Nanobody substitutions against a Treponema Hpt domain-containing protein

Target, an Hpt domain-containing protein from Treponema sp.: MTISDAIQKLMPKPEETLERFSGNQEFLEMFVRKFPEDETIPAVREACQGDDWQKILAAVHTLKGTSGNFGFEALFNACSTVVTAIRAQDYDGARANIPNVLSELDTVCNILAQVE

Starting nanobody, numbered sequentially along the chain rather than by an antibody scheme: QVQLQESGGGLVQAGGSLRLSCAASGRTFSIFYMGWFRQAPGTEREFVAAILWASGSTYYADSVKGRFTISIDKAKNTVYLQMNSLKPEDTAVYYCAAMGDDYRGTSRIYWGQGTQVTVSS

Folding the sequences together gives this model.
């Protein structure tokens, strides 16, 4: 698929994201193509396998920020749910929602892997 | 308010080198990327180089690949652009850009005032 097709699948409001990238479409596309290579991704996967909640919070909070800047709203919302639960010391709720973070992260990475 | 301060511009002969610096300052500023854009008279501002703050991943315009190197100092909230093998066509005002969350949590792009780079033949 084209990068434009992937952006439409991943970003409900692509015009808002474009403004954050100086209105420059090629610049935005360059960053989007490299998202699956971001070290945040393996950091989240590693942290979420353990039970160090400060490590999980740090990793998922970083992914939340990155997904928000790209406008990956589904991934952003999944991250927000886990971050909120950890901050409320609801560790059972956080653990229950980690699979949704990983699933949404996989969705973004799989779609971007299909970009030519 | 977030402020970007460029330095390091100047006049240099073709084949020469310059190093640009840009420091970001201001309360509660979380950087997503920093980068450099340039604008010659009568042209649109064009992308030069950028670096993701968290990962250090770098991006370059084709016209500068192999000649320019972007790097960061996270402790100083500073981005650098090492410009080698300069050509007259590199002559432009170079603008620092930073994108990140301001003190209110709103994602915004910030621009510096620009620094002139002039490459004489």

All structures here were modelled, and every effect on binding is a prediction, not a measurement.

Mutant 1. Y33->N was made in CDR1 of the starting design, the initial reference (the best design so far). Y33 had hydrogen-bonded to the backbone of target R20 and packed against target F21, F27 and F31. Predicted affinity was much lower. The mutant had no reliable placement, probably because asparagine is too short and polar to replace a ring among phenylalanines.

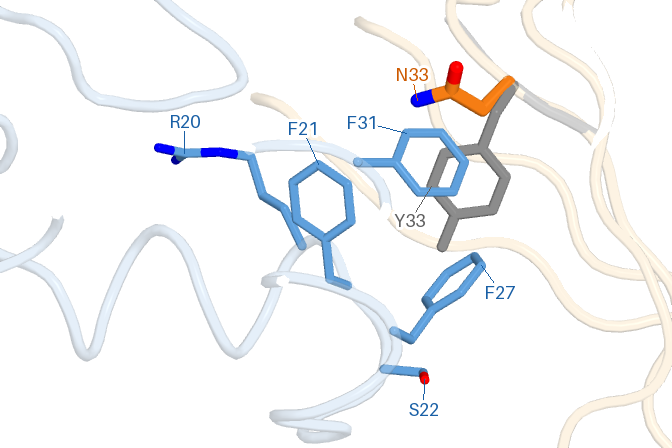
Y33->N overlaid on the reference pose near target R20, F21, F27 and F31, with the old side chain gray, the new one orange and target residues blue. Throughout, dashed lines are the polar contacts of just the one model drawn; the text goes by what most predictions agree on, which may be fewer bonds.

Mutant 2. F32->V in CDR1 was paired with I109->V in CDR3. F32 had rested against target F21, T66, N69 and F70, and I109 against target S22. Computed binding went down, and the binding geometry became uncertain. Both substitutions removed nonpolar surface, so either could have loosened the fit.

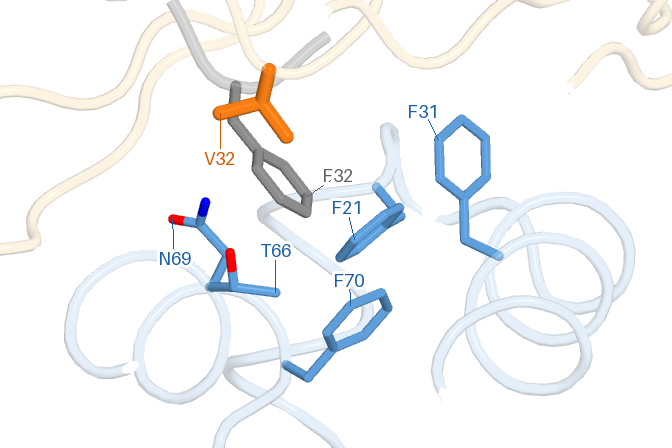
F32->V beside target F21, T66, N69 and F70.

Mutant 3. F32->Y came with S55->K in CDR2. F32 had sat against target F21, T66, N69 and F70, while S55 only grazed target D38 and E39. The pair was predicted to be damaging, and no dependable pose emerged. Lysine might have suited the acidic neighbours, whereas an added hydroxyl may fit poorly near the target's phenylalanines, but their effects were not separated.

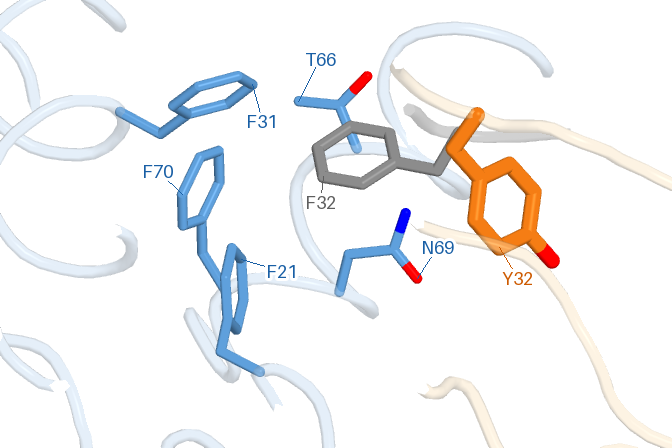
F32->Y beside target F21, T66, N69 and F70.

Mutant 4. F32->V was combined with D101->Y in CDR3. F32 had contacted target F21, T66, N69 and F70, and D101 had just brushed target N69. Predicted affinity was lower, with the complex poorly defined. The substitution shared with mutant 2 cast suspicion on the loss of the F32 ring, although valine was never tested there alone.

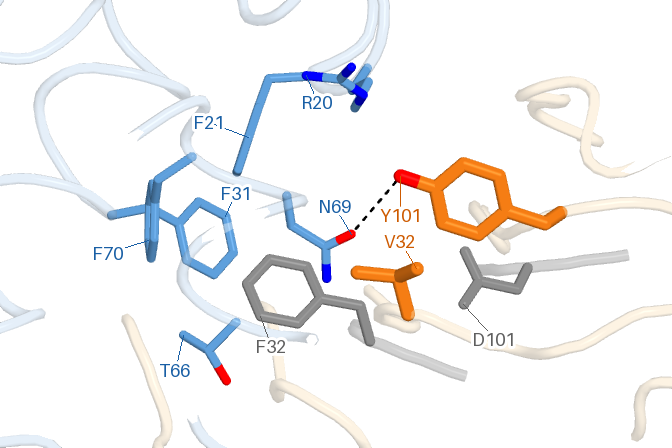
F32->V and D101->Y with target R20, F21, T66, N69 and F70.

Mutant 5. S107->D changed a CDR3 serine that had lain against target R20. The substitution was predicted to be tolerated, with essentially no change, and the reference was kept. D107 preserved the contact and formed a salt bridge with R20. The cost of stripping water from the charged groups may have cancelled their attraction.

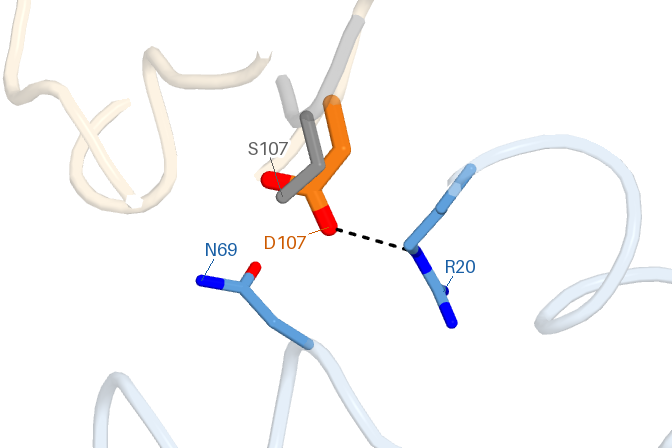
S107->D near target R20 and N69.

Mutant 6. Y33->S replaced the tyrosine that had bonded to the target R20 backbone and nestled among target F21, F27 and F31. The modelled interface deteriorated, and the nanobody could not be placed with confidence. Serine retains a hydroxyl but has neither tyrosine's reach nor its ring. Together with mutant 1, this suggested that a small polar group was not enough here.

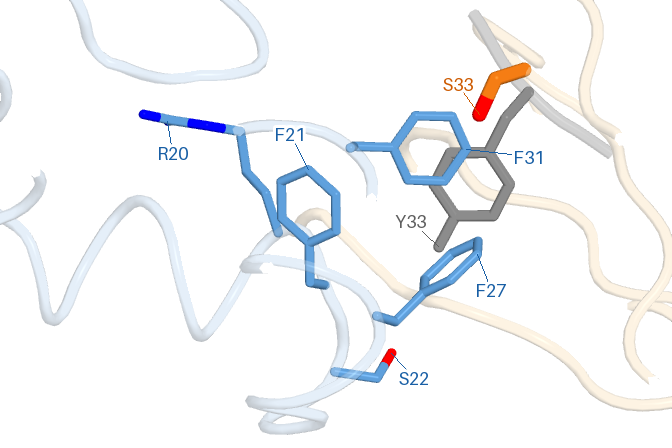
Y33->S among target R20, F21, F27 and F31.

Mutant 7. M99->Q and I109->R were both in CDR3, where M99 had packed against target R20 and N69, and I109 against target S22. Computed binding stayed about level, and neither substitution was kept. Q99 touched R20 but no longer N69, while R109 remained against S22 and hydrogen-bonded to it. The nanobody's framework W111 lost its own contact with S22, so gains and losses may have balanced.

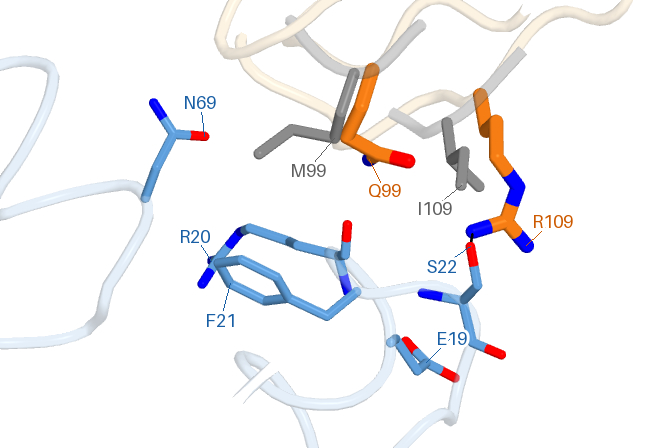
M99->Q and I109->R near target R20, S22 and N69.

Mutant 8. L52->K in CDR2 accompanied M99->S. L52 had leaned on target F31, and M99 on target R20 and N69. Predicted affinity was lower, and the model gave no trustworthy arrangement. A charge beside a phenylalanine could be costly, as could shortening methionine to serine.

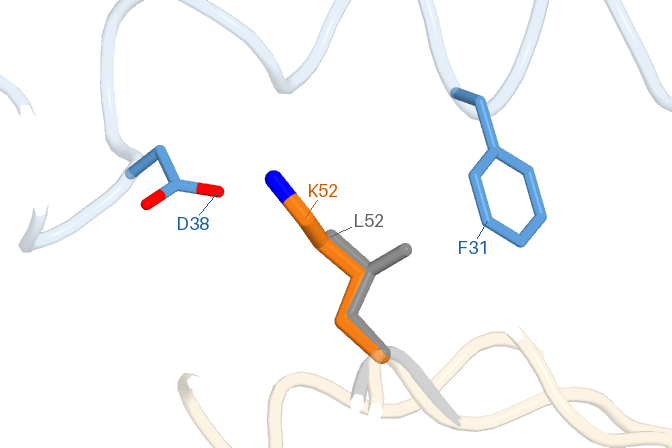
L52->K overlaid on the reference pose, with target F31 and D38.

Mutant 9. F32->Y was joined by S107->P. F32 had touched target F21, T66, N69 and F70, and S107 had touched target R20. Computed binding went down, leaving the pose unresolved. Tyrosine at 32 had now appeared in two unfavorable pairs, but proline could also have distorted the CDR3 backbone.

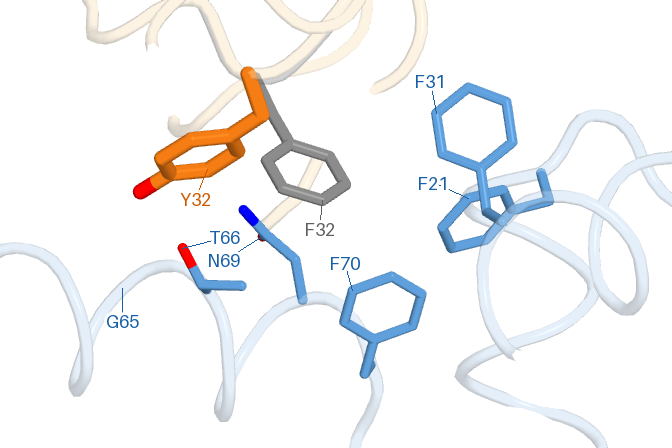
F32->Y overlaid on the reference pose near target F21, T66, N69 and F70.

Mutant 10. S55->L and S107->E replaced a serine at the fringe of target D38 and E39 and another against target R20. The combination was predicted to be damaging, with no well-supported pose. Since aspartate had been tolerated at 107, negative charge alone was an unlikely cause. Glutamate's extra length or a leucine beside acidic residues might have been responsible.

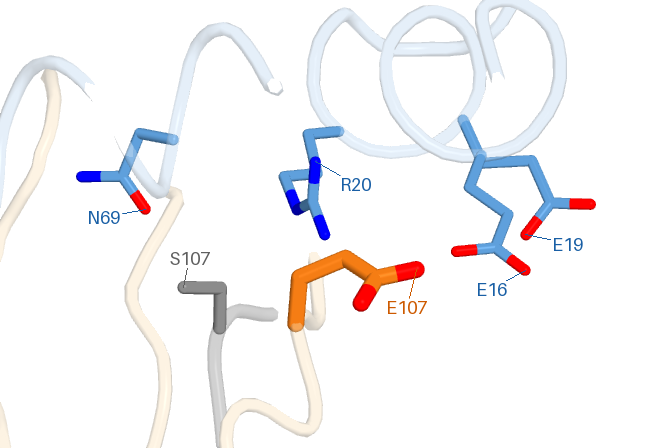
S107->E near target E16, E19, R20 and N69.

Mutant 11. Y59->N in CDR2 was paired with S107->H. Y59 had lain along target M30, F31 and K34, and S107 against target R20. The modelled interface improved, and this mutant became the reference. N59 kept those neighbours and hydrogen-bonded to the M30 backbone, while H107 both packed against R20 and hydrogen-bonded to it. Nanobody S55 gained a hydrogen bond to target D38, and the T58 backbone one to target K34, although W111 left target S22. The added polar contacts may explain the gain, which could not be assigned to either substitution.

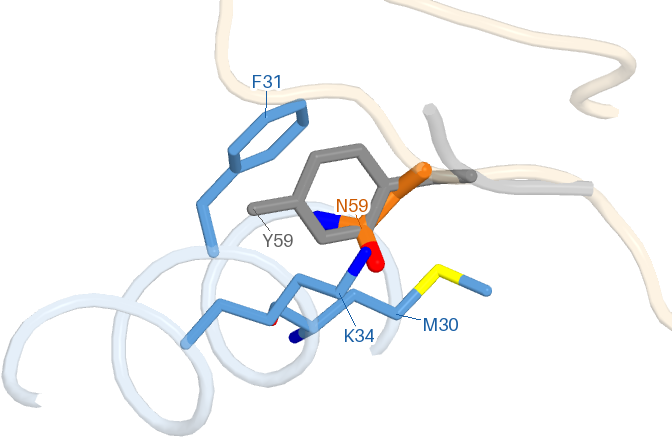
Y59->N beside target M30, F31 and K34.

Mutant 12. L52->W and S55->R were made in CDR2 of the new reference, where L52 had contacted target F31 and F70, and S55 had hydrogen-bonded to target D38. Computed binding went down sharply, and no credible pose remained. Tryptophan may have crowded the phenylalanines, and arginine may have been too long to preserve the serine's bond.

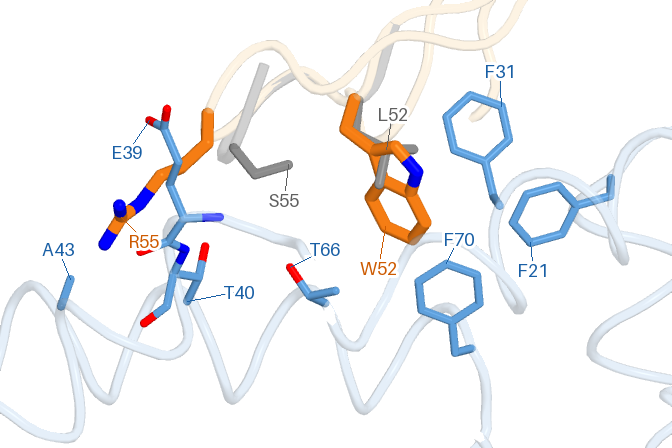
L52->W and S55->R overlaid on the reference pose near target F21, F31, E39 and F70.

Mutant 13. A50->V altered a CDR2 alanine that had sat against target F27 and F31. Predicted affinity was far lower, and the nanobody's position was uncertain. Valine is also nonpolar, so the likely problem was a lack of room for its branched side chain.

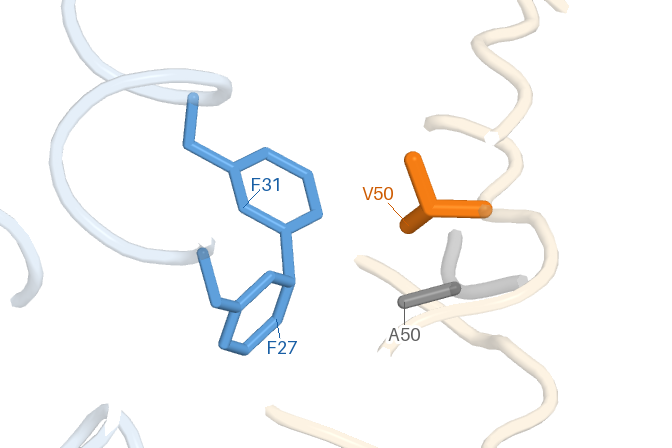
A50->V facing target F27 and F31.

Mutant 14. S57->Y and T58->W changed adjacent CDR2 residues. S57 had only skimmed target F31, K34 and D38, while the T58 backbone had hydrogen-bonded to K34. The modelled interface deteriorated and lacked a firm pose. Backbone bonds need no particular side chain, but the bulky rings may have shifted this stretch out of position.

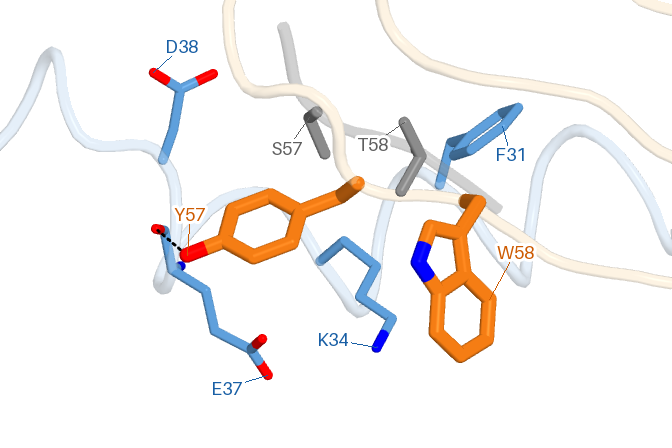
S57->Y and T58->W near target F31, K34, E37 and D38.

Mutant 15. A50->M replaced the alanine facing target F27 and F31. This was predicted to be damaging, and the pose was unreliable. Both replacements at 50 pointed to a tight space. Methionine's flexibility may explain why its predicted penalty was milder than that of the smaller but more rigid valine.

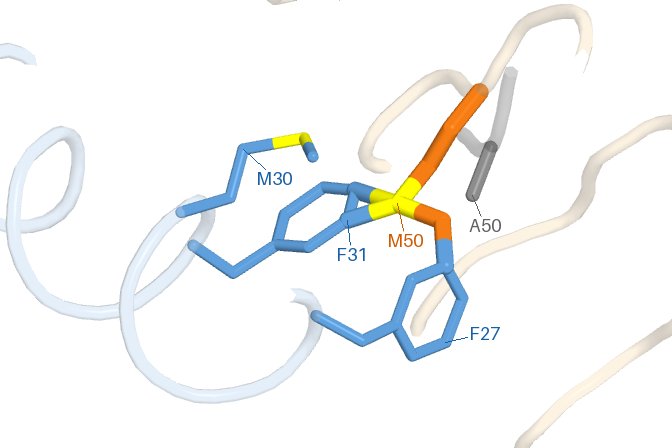
A50->M facing target F27, M30 and F31.

Mutant 16. Y103->P changed a CDR3 residue that had made no consistent contact with the target. Predicted affinity was higher, and the mutant became the reference, retaining N59 and H107. P103 made no lasting contact either, so contacts did not explain the result. Proline may have stiffened the loop in a useful shape.

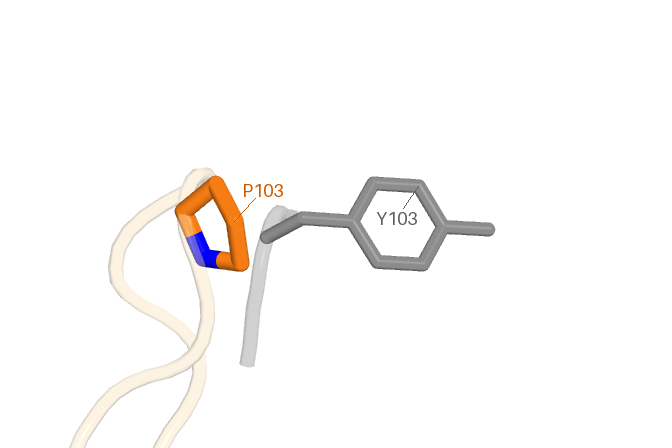
Y103->P, with no target residue close enough to be drawn.

Mutant 17. L52->V was combined with T58->F. L52 had packed against target F31, and the T58 backbone had bonded to target K34. Computed binding went down steeply, with no convincing placement. Valine may have fallen short of F31, or a ring at 58 may have disturbed CDR2, as suspected in mutant 14.

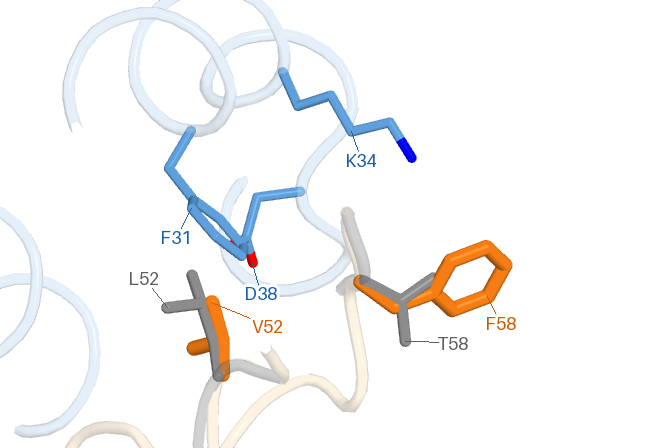
L52->V and T58->F overlaid on the reference pose near target F31, K34 and D38.

Mutant 18. F32->N replaced the ring that had lain against target F21, T66, N69 and F70. The modelled interface deteriorated greatly. N32 touched N69 and hydrogen-bonded to it, but lost the contacts with F21, T66 and F70. This lone substitution gave the clearest sign that aromatic packing at 32 was worth more than a new polar bond.

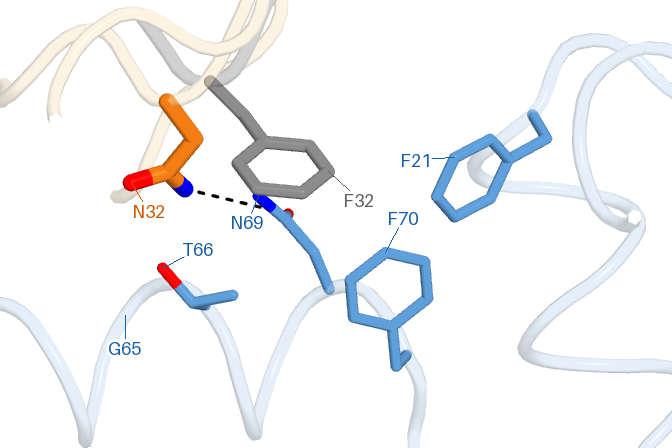
F32->N near target F21, T66, N69 and F70.

Mutant 19. S57->D and N59->F were both in CDR2. S57 had lightly touched target F31 and K34, while N59 had packed against target M30, F31 and K34 and bonded to the M30 backbone. The pair was predicted to be advantageous and became the reference. D57 formed a salt bridge with K34, and F59 kept the packing without the hydrogen bond. Nanobody F32 and Y33 gained contact with target F31, and F37 with target S22. Nanobody A50 lost target F31, and the bonds from S55 to target D38 and T58 to target K34 disappeared. Charge pairing and a broader nonpolar face probably outweighed these losses, though neither substitution was isolated.

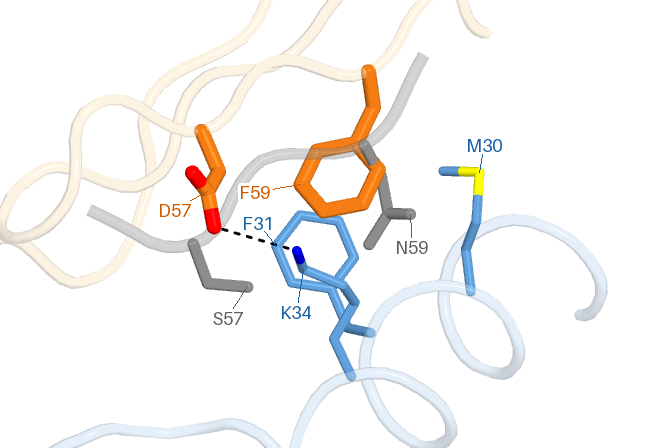
S57->D and N59->F beside target M30, F31 and K34.

Mutant 19 was the best design overall, with a confidently modelled interface and far higher predicted affinity than the start. Its net substitutions were S57->D, Y59->F, Y103->P and S107->H.

Final nanobody: QVQLQESGGGLVQAGGSLRLSCAASGRTFSIFYMGWFRQAPGTEREFVAAILWASGDTFYADSVKGRFTISIDKAKNTVYLQMNSLKPEDTAVYYCAAMGDDPRGTHRIYWGQGTQVTVSS

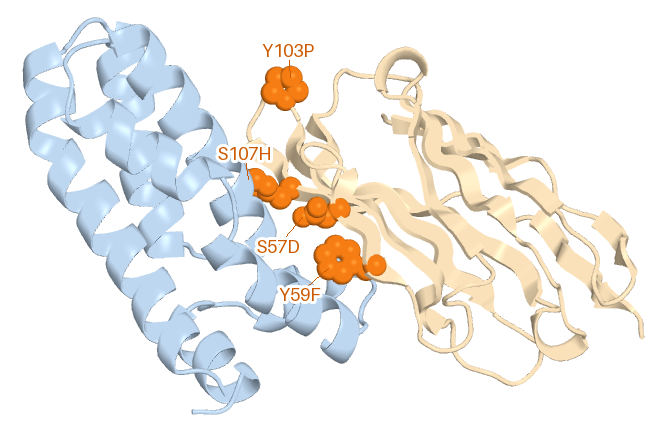
The final complex, with the target pale blue, the nanobody pale orange and side chains that differ from the start as orange spheres.

The predictions favored a close, largely aromatic fit to target F21, F27, M30, F31 and F70. On the nanobody, this meant phenylalanine at 32, tyrosine at 33 to reach the target R20 backbone, a small alanine at 50 and a medium-sized leucine at 52. Framework F37 and F47 also covered this surface but were never varied. Position 59 needed to lie along target M30, F31 and K34, and did so with tyrosine, asparagine or phenylalanine.

Around that core, the models favored aspartate at 57 opposite target K34, in combination with F59, and proline at 103 away from the contact surface. They also favored histidine at 107, which in the final complex packed against target R20, G65, G68 and N69 and hydrogen-bonded to N69. Nanobody M99 lay against target R20, F21 and N69, and I109 and W111 against target S22.

The predictions argued most clearly against small polar residues at 32 or 33 and against enlarging 50. Replacements at 52 or 55 and rings at 58 also fared poorly, though only in combinations. An extra salt bridge or hydrogen bond did not by itself ensure higher predicted affinity, and polar contacts were best added where the aromatic packing stayed intact.